# Reshaping a nanobody against CheX

The target was the chemotaxis protein CheX from Cereibacter changlensis, and the binder was a 121-residue nanobody. Every structure here was computed, and every effect on binding was judged by a model rather than measured.

Target sequence: MTGANILSLPLRLDHEGTRIVQEALRGLRGKALRVDAGKTTFLGALGLQVLLAAAEQWRSEGQGFAVTPCSPAFADDLLRLGAELSDLNEDQP

Starting nanobody: QVQLQESGGGLVQAGGSLRLSCAASRSISSFFAINWYRQPPGMQRELVATIASGGGTNYADSVKGRFTISRDRARNTVYLQMNSLKPEDTGVYYCNAEEVNPFSPEPYQYWGQGTQVTVSS

Backbone model:
């Protein structure tokens, strides 16, 4: 329907949730991606690393990458891990 | 609030070419993606081509190698170059822009009114 893909994150990006997301991301390359973190209640450090790497990969290919919406828990976990949403959604080299 | 205006449609013989334009009332760099859709007679609207904010492009299989989406950011215009046209390319072509919605996975979407393309044999 749209020119961009949507990936809904699992409730928890713990070790297992991160593995699932990593595999899903492989299948979604090649088009702009919106990542729905609206229902996510936990973001682990490995999960953040995977999302940061994906943001860089998508943008290096000229494809858009945005995490939206974000649950309050996801936003809190970003801060806890020393990151901000702009680190995921920022269009920088 | 966002106005999208398509132009460049018309009647063309099979094997011919047309270039469609989509002029936007706002900077095209502000959209997450800009799309061309088409609606063949009696059928549902289908995605034809996409250009993402970073310049990456995607095409429906039926138009790959024949159609090229491009943009001119200074003129706030997106183009669809259509070569080697076939009768099955006939339809109303719509410009569509997607904008990130921070509160929903559903994007804000804006649509033009469409421009008719008719390919005769």

Residues are numbered sequentially along each chain, not by an antibody scheme. In the starting model, Phe32 of the nanobody's CDR1 loop lay across the target's strands, around Ala32 to Arg34 and Gly64 to Ala66. CDR2 met the target loops carrying Gly30 and Gly62. CDR3 ran past the target's Arg34 and Thr68, with its Glu98 forming a salt bridge to that arginine, while the framework met the target's N-terminus. Each round made swaps in the best nanobody so far, the current lead.

Round 1. Swapping asparagine 35 to histidine in CDR1 left the ranking about level. The ring rested against the target's Gly3, which asparagine had only grazed. The nanobody's Tyr37 gained a hydrogen bond to that glycine's backbone, but its Thr50 lost touch with it. The changes may have cancelled out, and the starting design remained the lead.

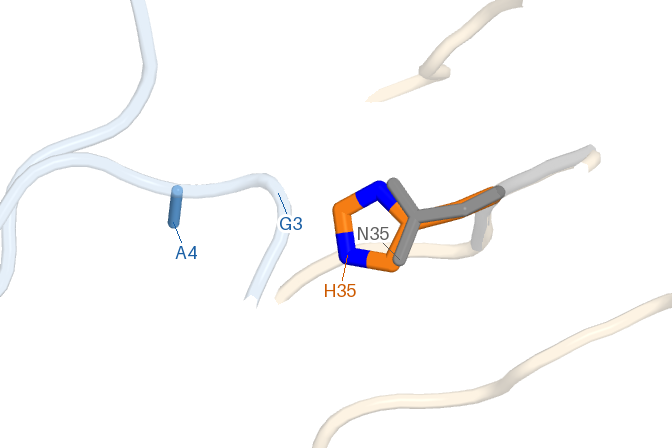
Asparagine 35 to histidine beside the target's Gly3 and Ala4, with the old side chain gray, the new one orange and target residues blue. These views use one predicted model apiece and draw its polar contacts as dashes; the description keeps to bonds found in a majority of the models.

Round 2. Phenylalanine 32 to leucine, with threonine 50 to serine in CDR2, ranked far worse. The model could no longer place the nanobody with confidence. Phe32 had covered a broad patch of the target's strands, and Thr50 had touched its Gly3. Both replacements are smaller and may have left gaps, though their effects could not be separated.

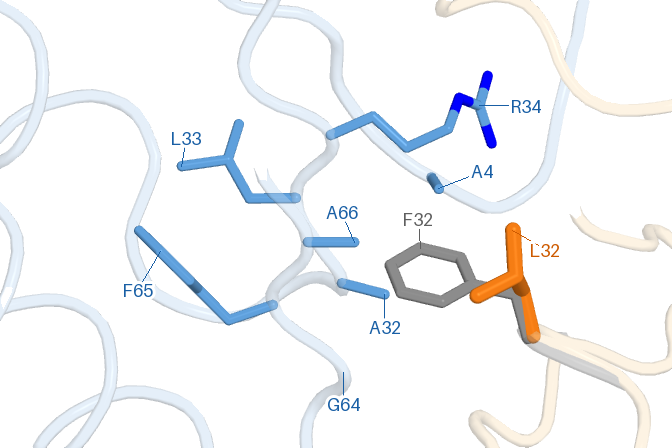
Phenylalanine 32 to leucine, overlaid on the earlier pose near the target's Ala32, Arg34 and Phe65.

Round 3. Valine 100 to leucine in CDR3 brought a predicted gain. Valine had reached only the target's Thr68, whereas leucine also met Ala66 and Arg34. Arginine has a greasy stem beneath its charged tip, so a longer hydrocarbon side chain plausibly covered this surface better. This became the current lead.

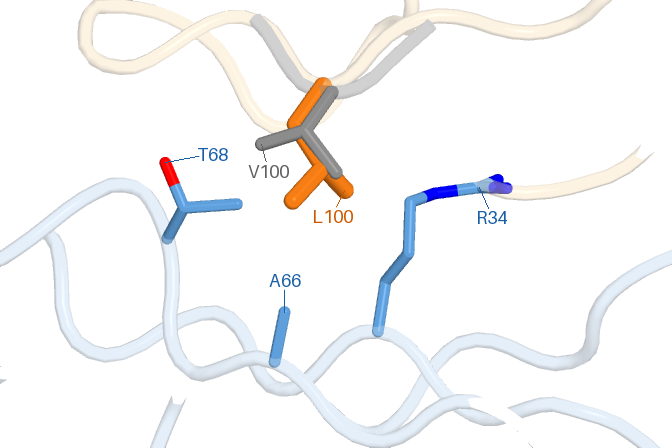
Valine 100 to leucine with the target's Arg34, Ala66 and Thr68.

Round 4. Threonine 50 to serine and alanine 52 to aspartate, both in CDR2, produced a large predicted loss. No reliable pose emerged. Ala52 had sat against the target's Gln63, where a charge might be hard to accommodate, but the trimmed side chain beside the target's Gly3 could also have been responsible.

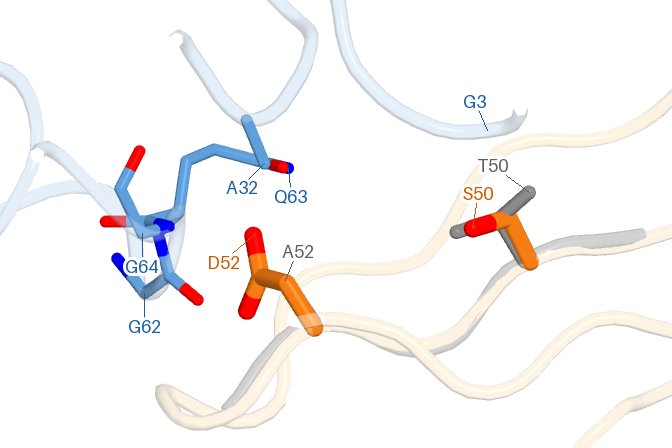
Alanine 52 to aspartate and threonine 50 to serine, overlaid on the earlier pose near the target's Gly3 and Gln63.

Round 5. With asparagine 101 to serine and tyrosine 108 to aspartate, the design ranked far worse. Serine kept the backbone hydrogen bond to the target's Thr68, and position 108 had no lasting contact before or after. Yet the nanobody's Phe32 and Leu100 both lost the target's Ala66, and its Pro105 lost Asp36. These CDR3 swaps may have acted indirectly, through the loop's shape.

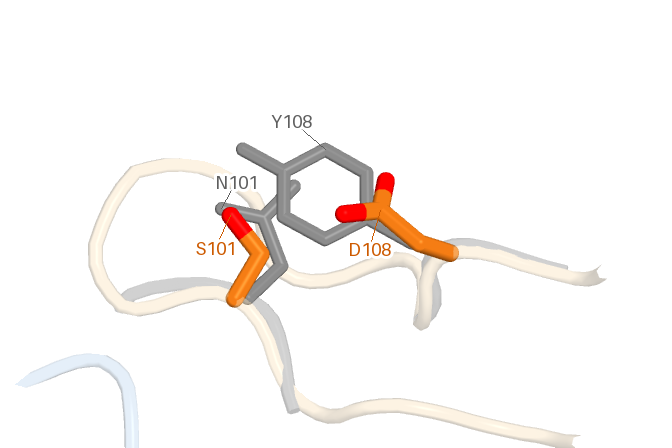
Asparagine 101 to serine and tyrosine 108 to aspartate, with no target residue close enough to draw.

Round 6. Leucine 100 to aspartate plus proline 105 to leucine gave a steep predicted loss. The docking became uncertain. Aspartate put a charge where leucine had covered the target's Arg34, Ala66 and Thr68. The other swap removed a rigid CDR3 ring that had rested on the target's Ile6, Asp36 and Pro69. Either could have done the damage.

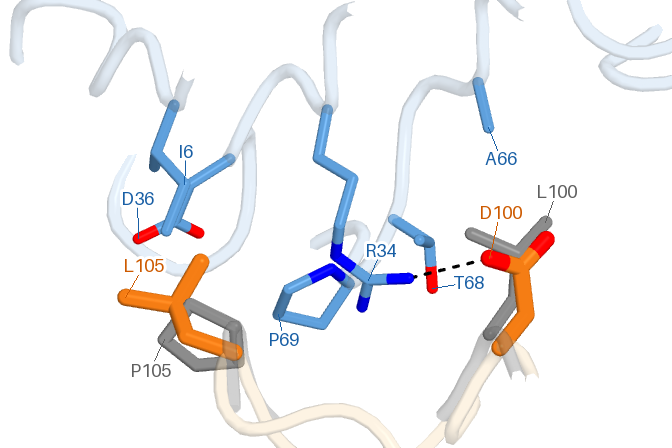
Proline 105 to leucine and leucine 100 to aspartate near the target's Ile6, Arg34, Thr68 and Pro69.

Round 7. Phenylalanine 32 to tyrosine was paired with asparagine 58 to aspartate in CDR2, and the pair ranked far worse. The model settled on no dependable placement. Tyrosine's hydroxyl may have lacked room or a partner on the target's strands. Aspartate, for its part, cannot donate a hydrogen bond, as Asn58 probably did to the backbone of the target's Gly30.

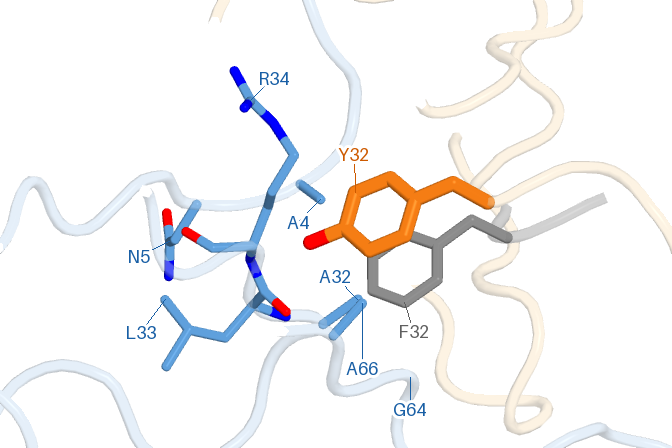
Phenylalanine 32 to tyrosine among the target's Ala4, Leu33, Arg34 and Ala66.

Round 8. A large predicted loss followed glutamate 98 to serine and proline 105 to phenylalanine. No convincing pose remained. Glu98 had bonded to the backbone of the target's Gly3 and paired with Arg34, and short, neutral serine cannot form that salt bridge. The loss of proline's compact ring was an equally possible cause.

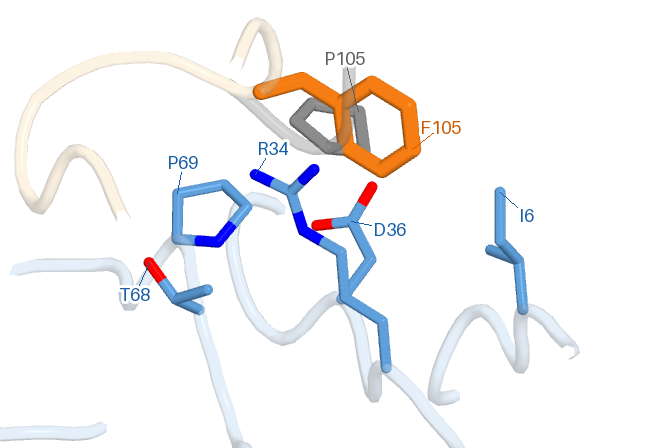
Proline 105 to phenylalanine near the target's Ile6, Asp36 and Pro69.

Round 9. Alanine 52 to lysine and glycine 56 to glutamine ranked far below the current lead. The model was unsure where the nanobody belonged. Ala52 had touched the target's Gln63, and Gly56 had bonded backbone to backbone with its Gly62. So close an approach probably left little space for long side chains.

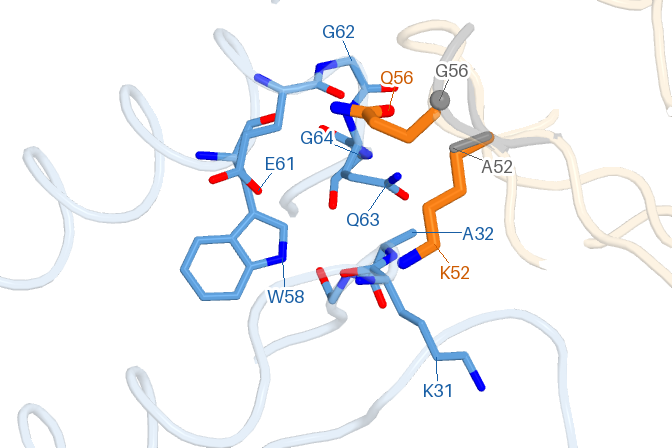
Alanine 52 to lysine and glycine 56 to glutamine, overlaid on the earlier pose near the target's Gly62 and Gln63.

Round 10. Leucine 100 to lysine, together with proline 105 to glutamate, ranked far worse. Both packing residues became charged, and the pose was unresolved. Lysine would have faced the target's positive Arg34, and glutamate its negative Asp36. Repulsion is possible, but the loss of nonpolar packing or loop rigidity would also explain round 6.

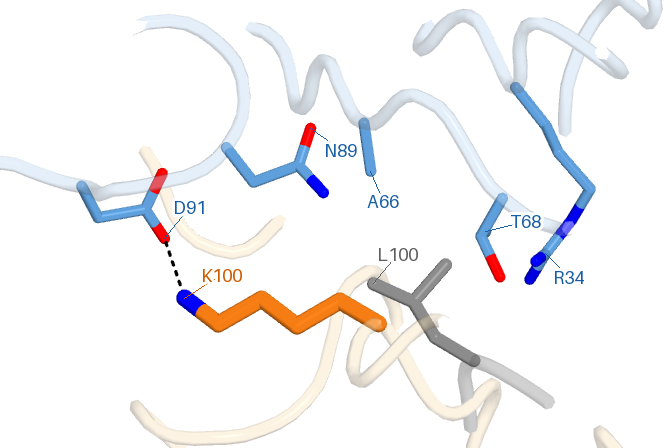
Leucine 100 to lysine near the target's Arg34, Ala66 and Thr68.

Round 11. The swaps alanine 52 to methionine and phenylalanine 103 to leucine caused a large predicted loss. No trustworthy complex formed. Phe103, in CDR3, had only brushed the target's Pro69. Every larger residue at 52 had now fared badly, which suggested crowding against the target's Gln63, although each came with a second swap.

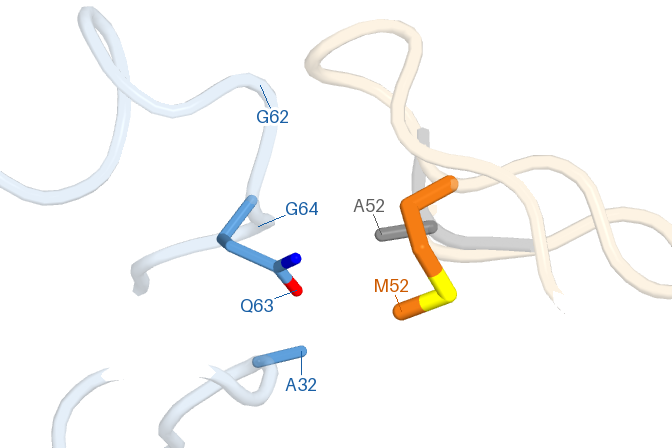
Alanine 52 to methionine beside the target's Gly62, Gln63 and Gly64.

Round 12. Phenylalanine 32 to tryptophan, on its own, ranked far worse. This swap was enough to leave the pose in doubt. Tryptophan is also aromatic, but its double ring apparently did not fit phenylalanine's place between the target's Arg34 and Gly64. With the leucine and tyrosine results, this suggested a site selective for shape.

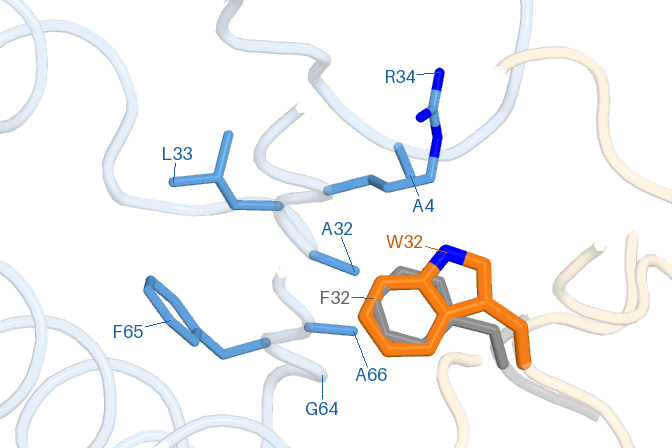
Phenylalanine 32 to tryptophan among the target's Ala32, Arg34, Gly64 and Ala66.

Round 13. Asparagine 58 to arginine, also alone, brought a heavy predicted loss. The model found no secure placement. Asparagine had hydrogen-bonded to the backbone of the target's Gly30, next to Lys31. Arginine can donate hydrogen bonds too, but it is much longer and charged, so a short, neutral amide seemed to suit this spot.

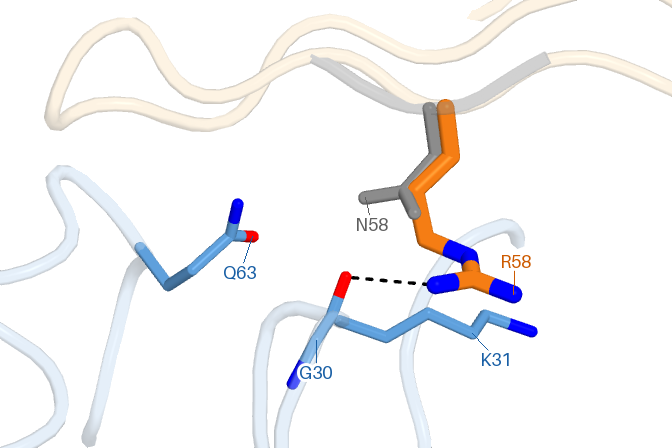
Asparagine 58 to arginine near the target's Gly30, Lys31 and Gln63.

Round 14. Combining glycine 55 to glutamate with proline 102 to leucine made the design rank far worse. Its position on the target became unclear. Gly55 had shared a backbone hydrogen bond with the target's Gly62, while Pro102 had skimmed Thr68, Pro69 and Cys70. Glycine permits unusual turns and proline restricts them, so CDR2 or CDR3 may have changed shape.

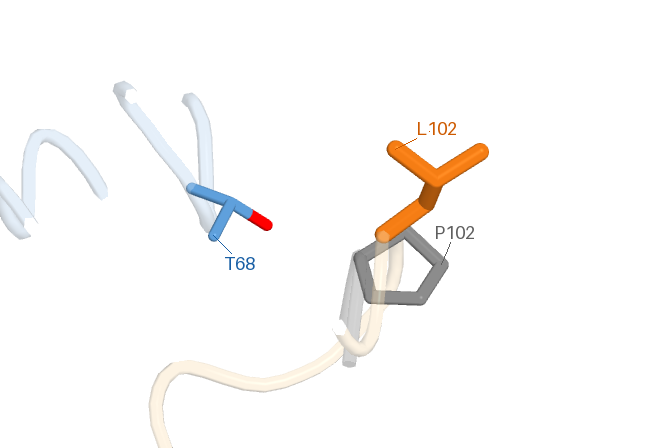
Proline 102 to leucine, overlaid on the earlier pose beside the target's Thr68.

Round 15. Phenylalanine 32 to tryptophan and proline 102 to leucine together gave a large predicted loss. The pose was again unreliable. Tryptophan alone had already done this, so the round showed only that leucine near the target's Thr68 did not rescue it.

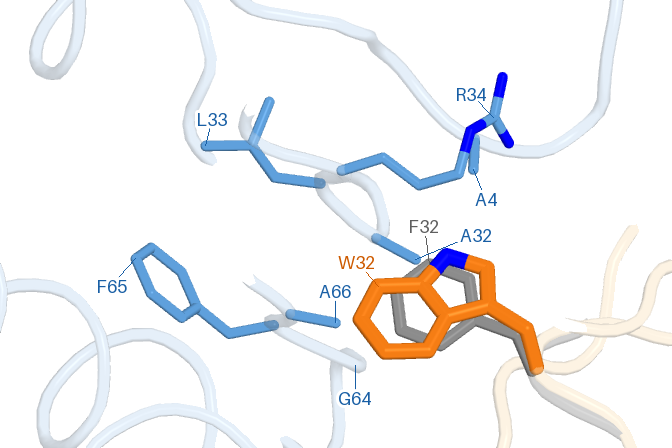
Phenylalanine 32 to tryptophan, overlaid on the earlier pose near the target's Ala4, Arg34 and Phe65.

Round 16. Alanine 33 to leucine in CDR1, with serine 53 to alanine in CDR2, ranked better. Alanine 33 had made no lasting contact, but leucine reached the target's Gly3, Ala4 and Ala32. The neighbouring Phe32 gave up the target's Ala4 and Leu33, and position 53 lost its faint touch on Gly64. Filling space over small target residues was a plausible explanation, though neither swap was tested alone. Both entered the current lead.

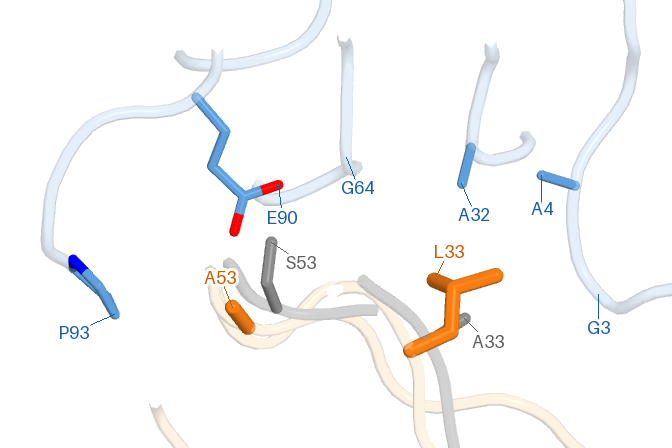
Alanine 33 to leucine and serine 53 to alanine near the target's Gly3, Ala4, Ala32 and Gly64.

Round 17. Glutamate 99 to aspartate and glutamate 106 to leucine, both in CDR3, yielded a predicted gain. Neither glutamate had held a steady contact, nor did the aspartate, and leucine just grazed the target's Ile6. The contacts hardly explained the result, though a change in loop shape or one less negative charge might have helped. Both swaps were kept.

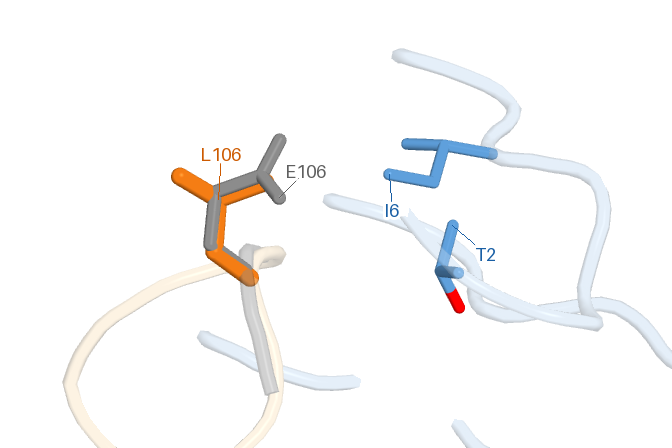
Glutamate 106 to leucine near the target's Thr2 and Ile6.

Round 18. Serine 30 to asparagine in CDR1 and serine 104 to arginine in CDR3 ranked far worse. Position 30 stayed clear of the target, and position 104 touched it only lightly, at Thr68. The notable change was at the target's Arg34, which lost its packing with the nanobody's Phe32 and Leu100 and its salt bridge to Glu98. The swaps seemed to have disturbed that cluster indirectly.

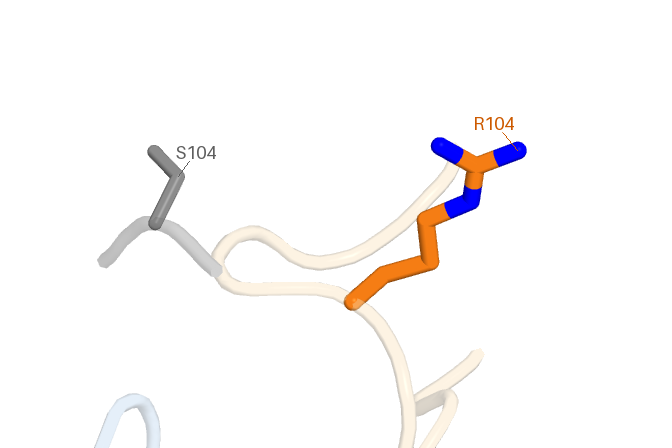
Serine 104 to arginine, with the old binder overlaid on the new pose and no target residue close enough to draw.

Round 19. Glycine 54 to asparagine in CDR2 gave a predicted loss. Asparagine pressed against the target's Gly62, which glycine had merely brushed. More contact did not help here, perhaps because the side chain strained the turn or was partly buried without a hydrogen-bond partner. The lead was unchanged.

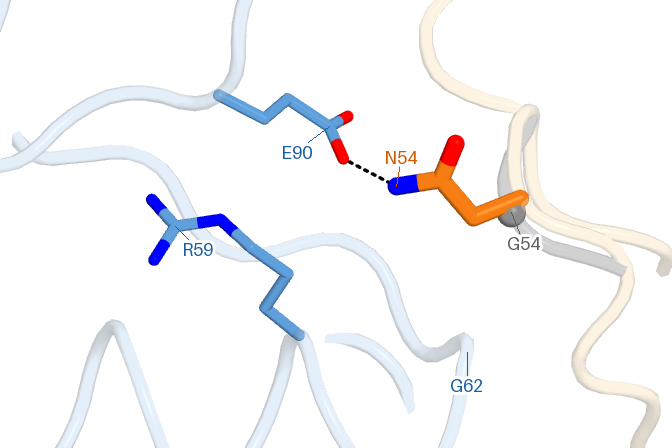
Glycine 54 to asparagine near the target's Arg59, Gly62 and Glu90.

The best design was the lead from round 17, which ranked far better than the start and had a confidently predicted interface. It carried alanine 33 to leucine, serine 53 to alanine, glutamate 99 to aspartate, valine 100 to leucine and glutamate 106 to leucine.

Final nanobody: QVQLQESGGGLVQAGGSLRLSCAASRSISSFFLINWYRQPPGMQRELVATIAAGGGTNYADSVKGRFTISRDRARNTVYLQMNSLKPEDTGVYYCNAEDLNPFSPLPYQYWGQGTQVTVSS

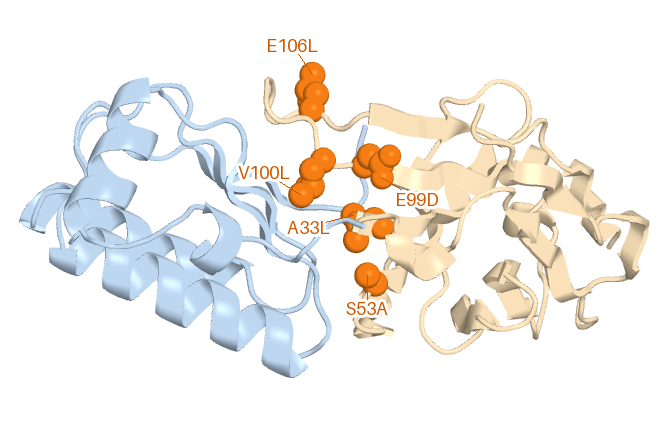
The final complex, with the target pale blue, the nanobody pale orange and side chains that differ from the start as orange spheres.

For this target, the predictions favor a snug nonpolar cover over the strands around Arg34 and Ala66. On the nanobody, that means phenylalanine at 32 and leucine at 100, with Glu98 pairing with the target's arginine. Leucine at 33 appears to extend the cover toward the target's N-terminus, and Pro105 sits against its Ile6, Asp36 and Pro69. In CDR2, the predictions favor small residues near the target's Gly62 and Gln63, namely Ala52 and the glycines at 54 to 56, along with Asn58 to bond to the target's Gly30 backbone.

They argue against resizing Phe32, lengthening Asn58, adding bulk to the CDR2 turn, placing a charge at 100 or replacing the CDR3 prolines. Only tryptophan at 32, arginine at 58 and asparagine at 54 were isolated as losses, so the other warnings are less certain. Even swaps with little target contact deserve care when they might disturb the cluster around the target's Arg34.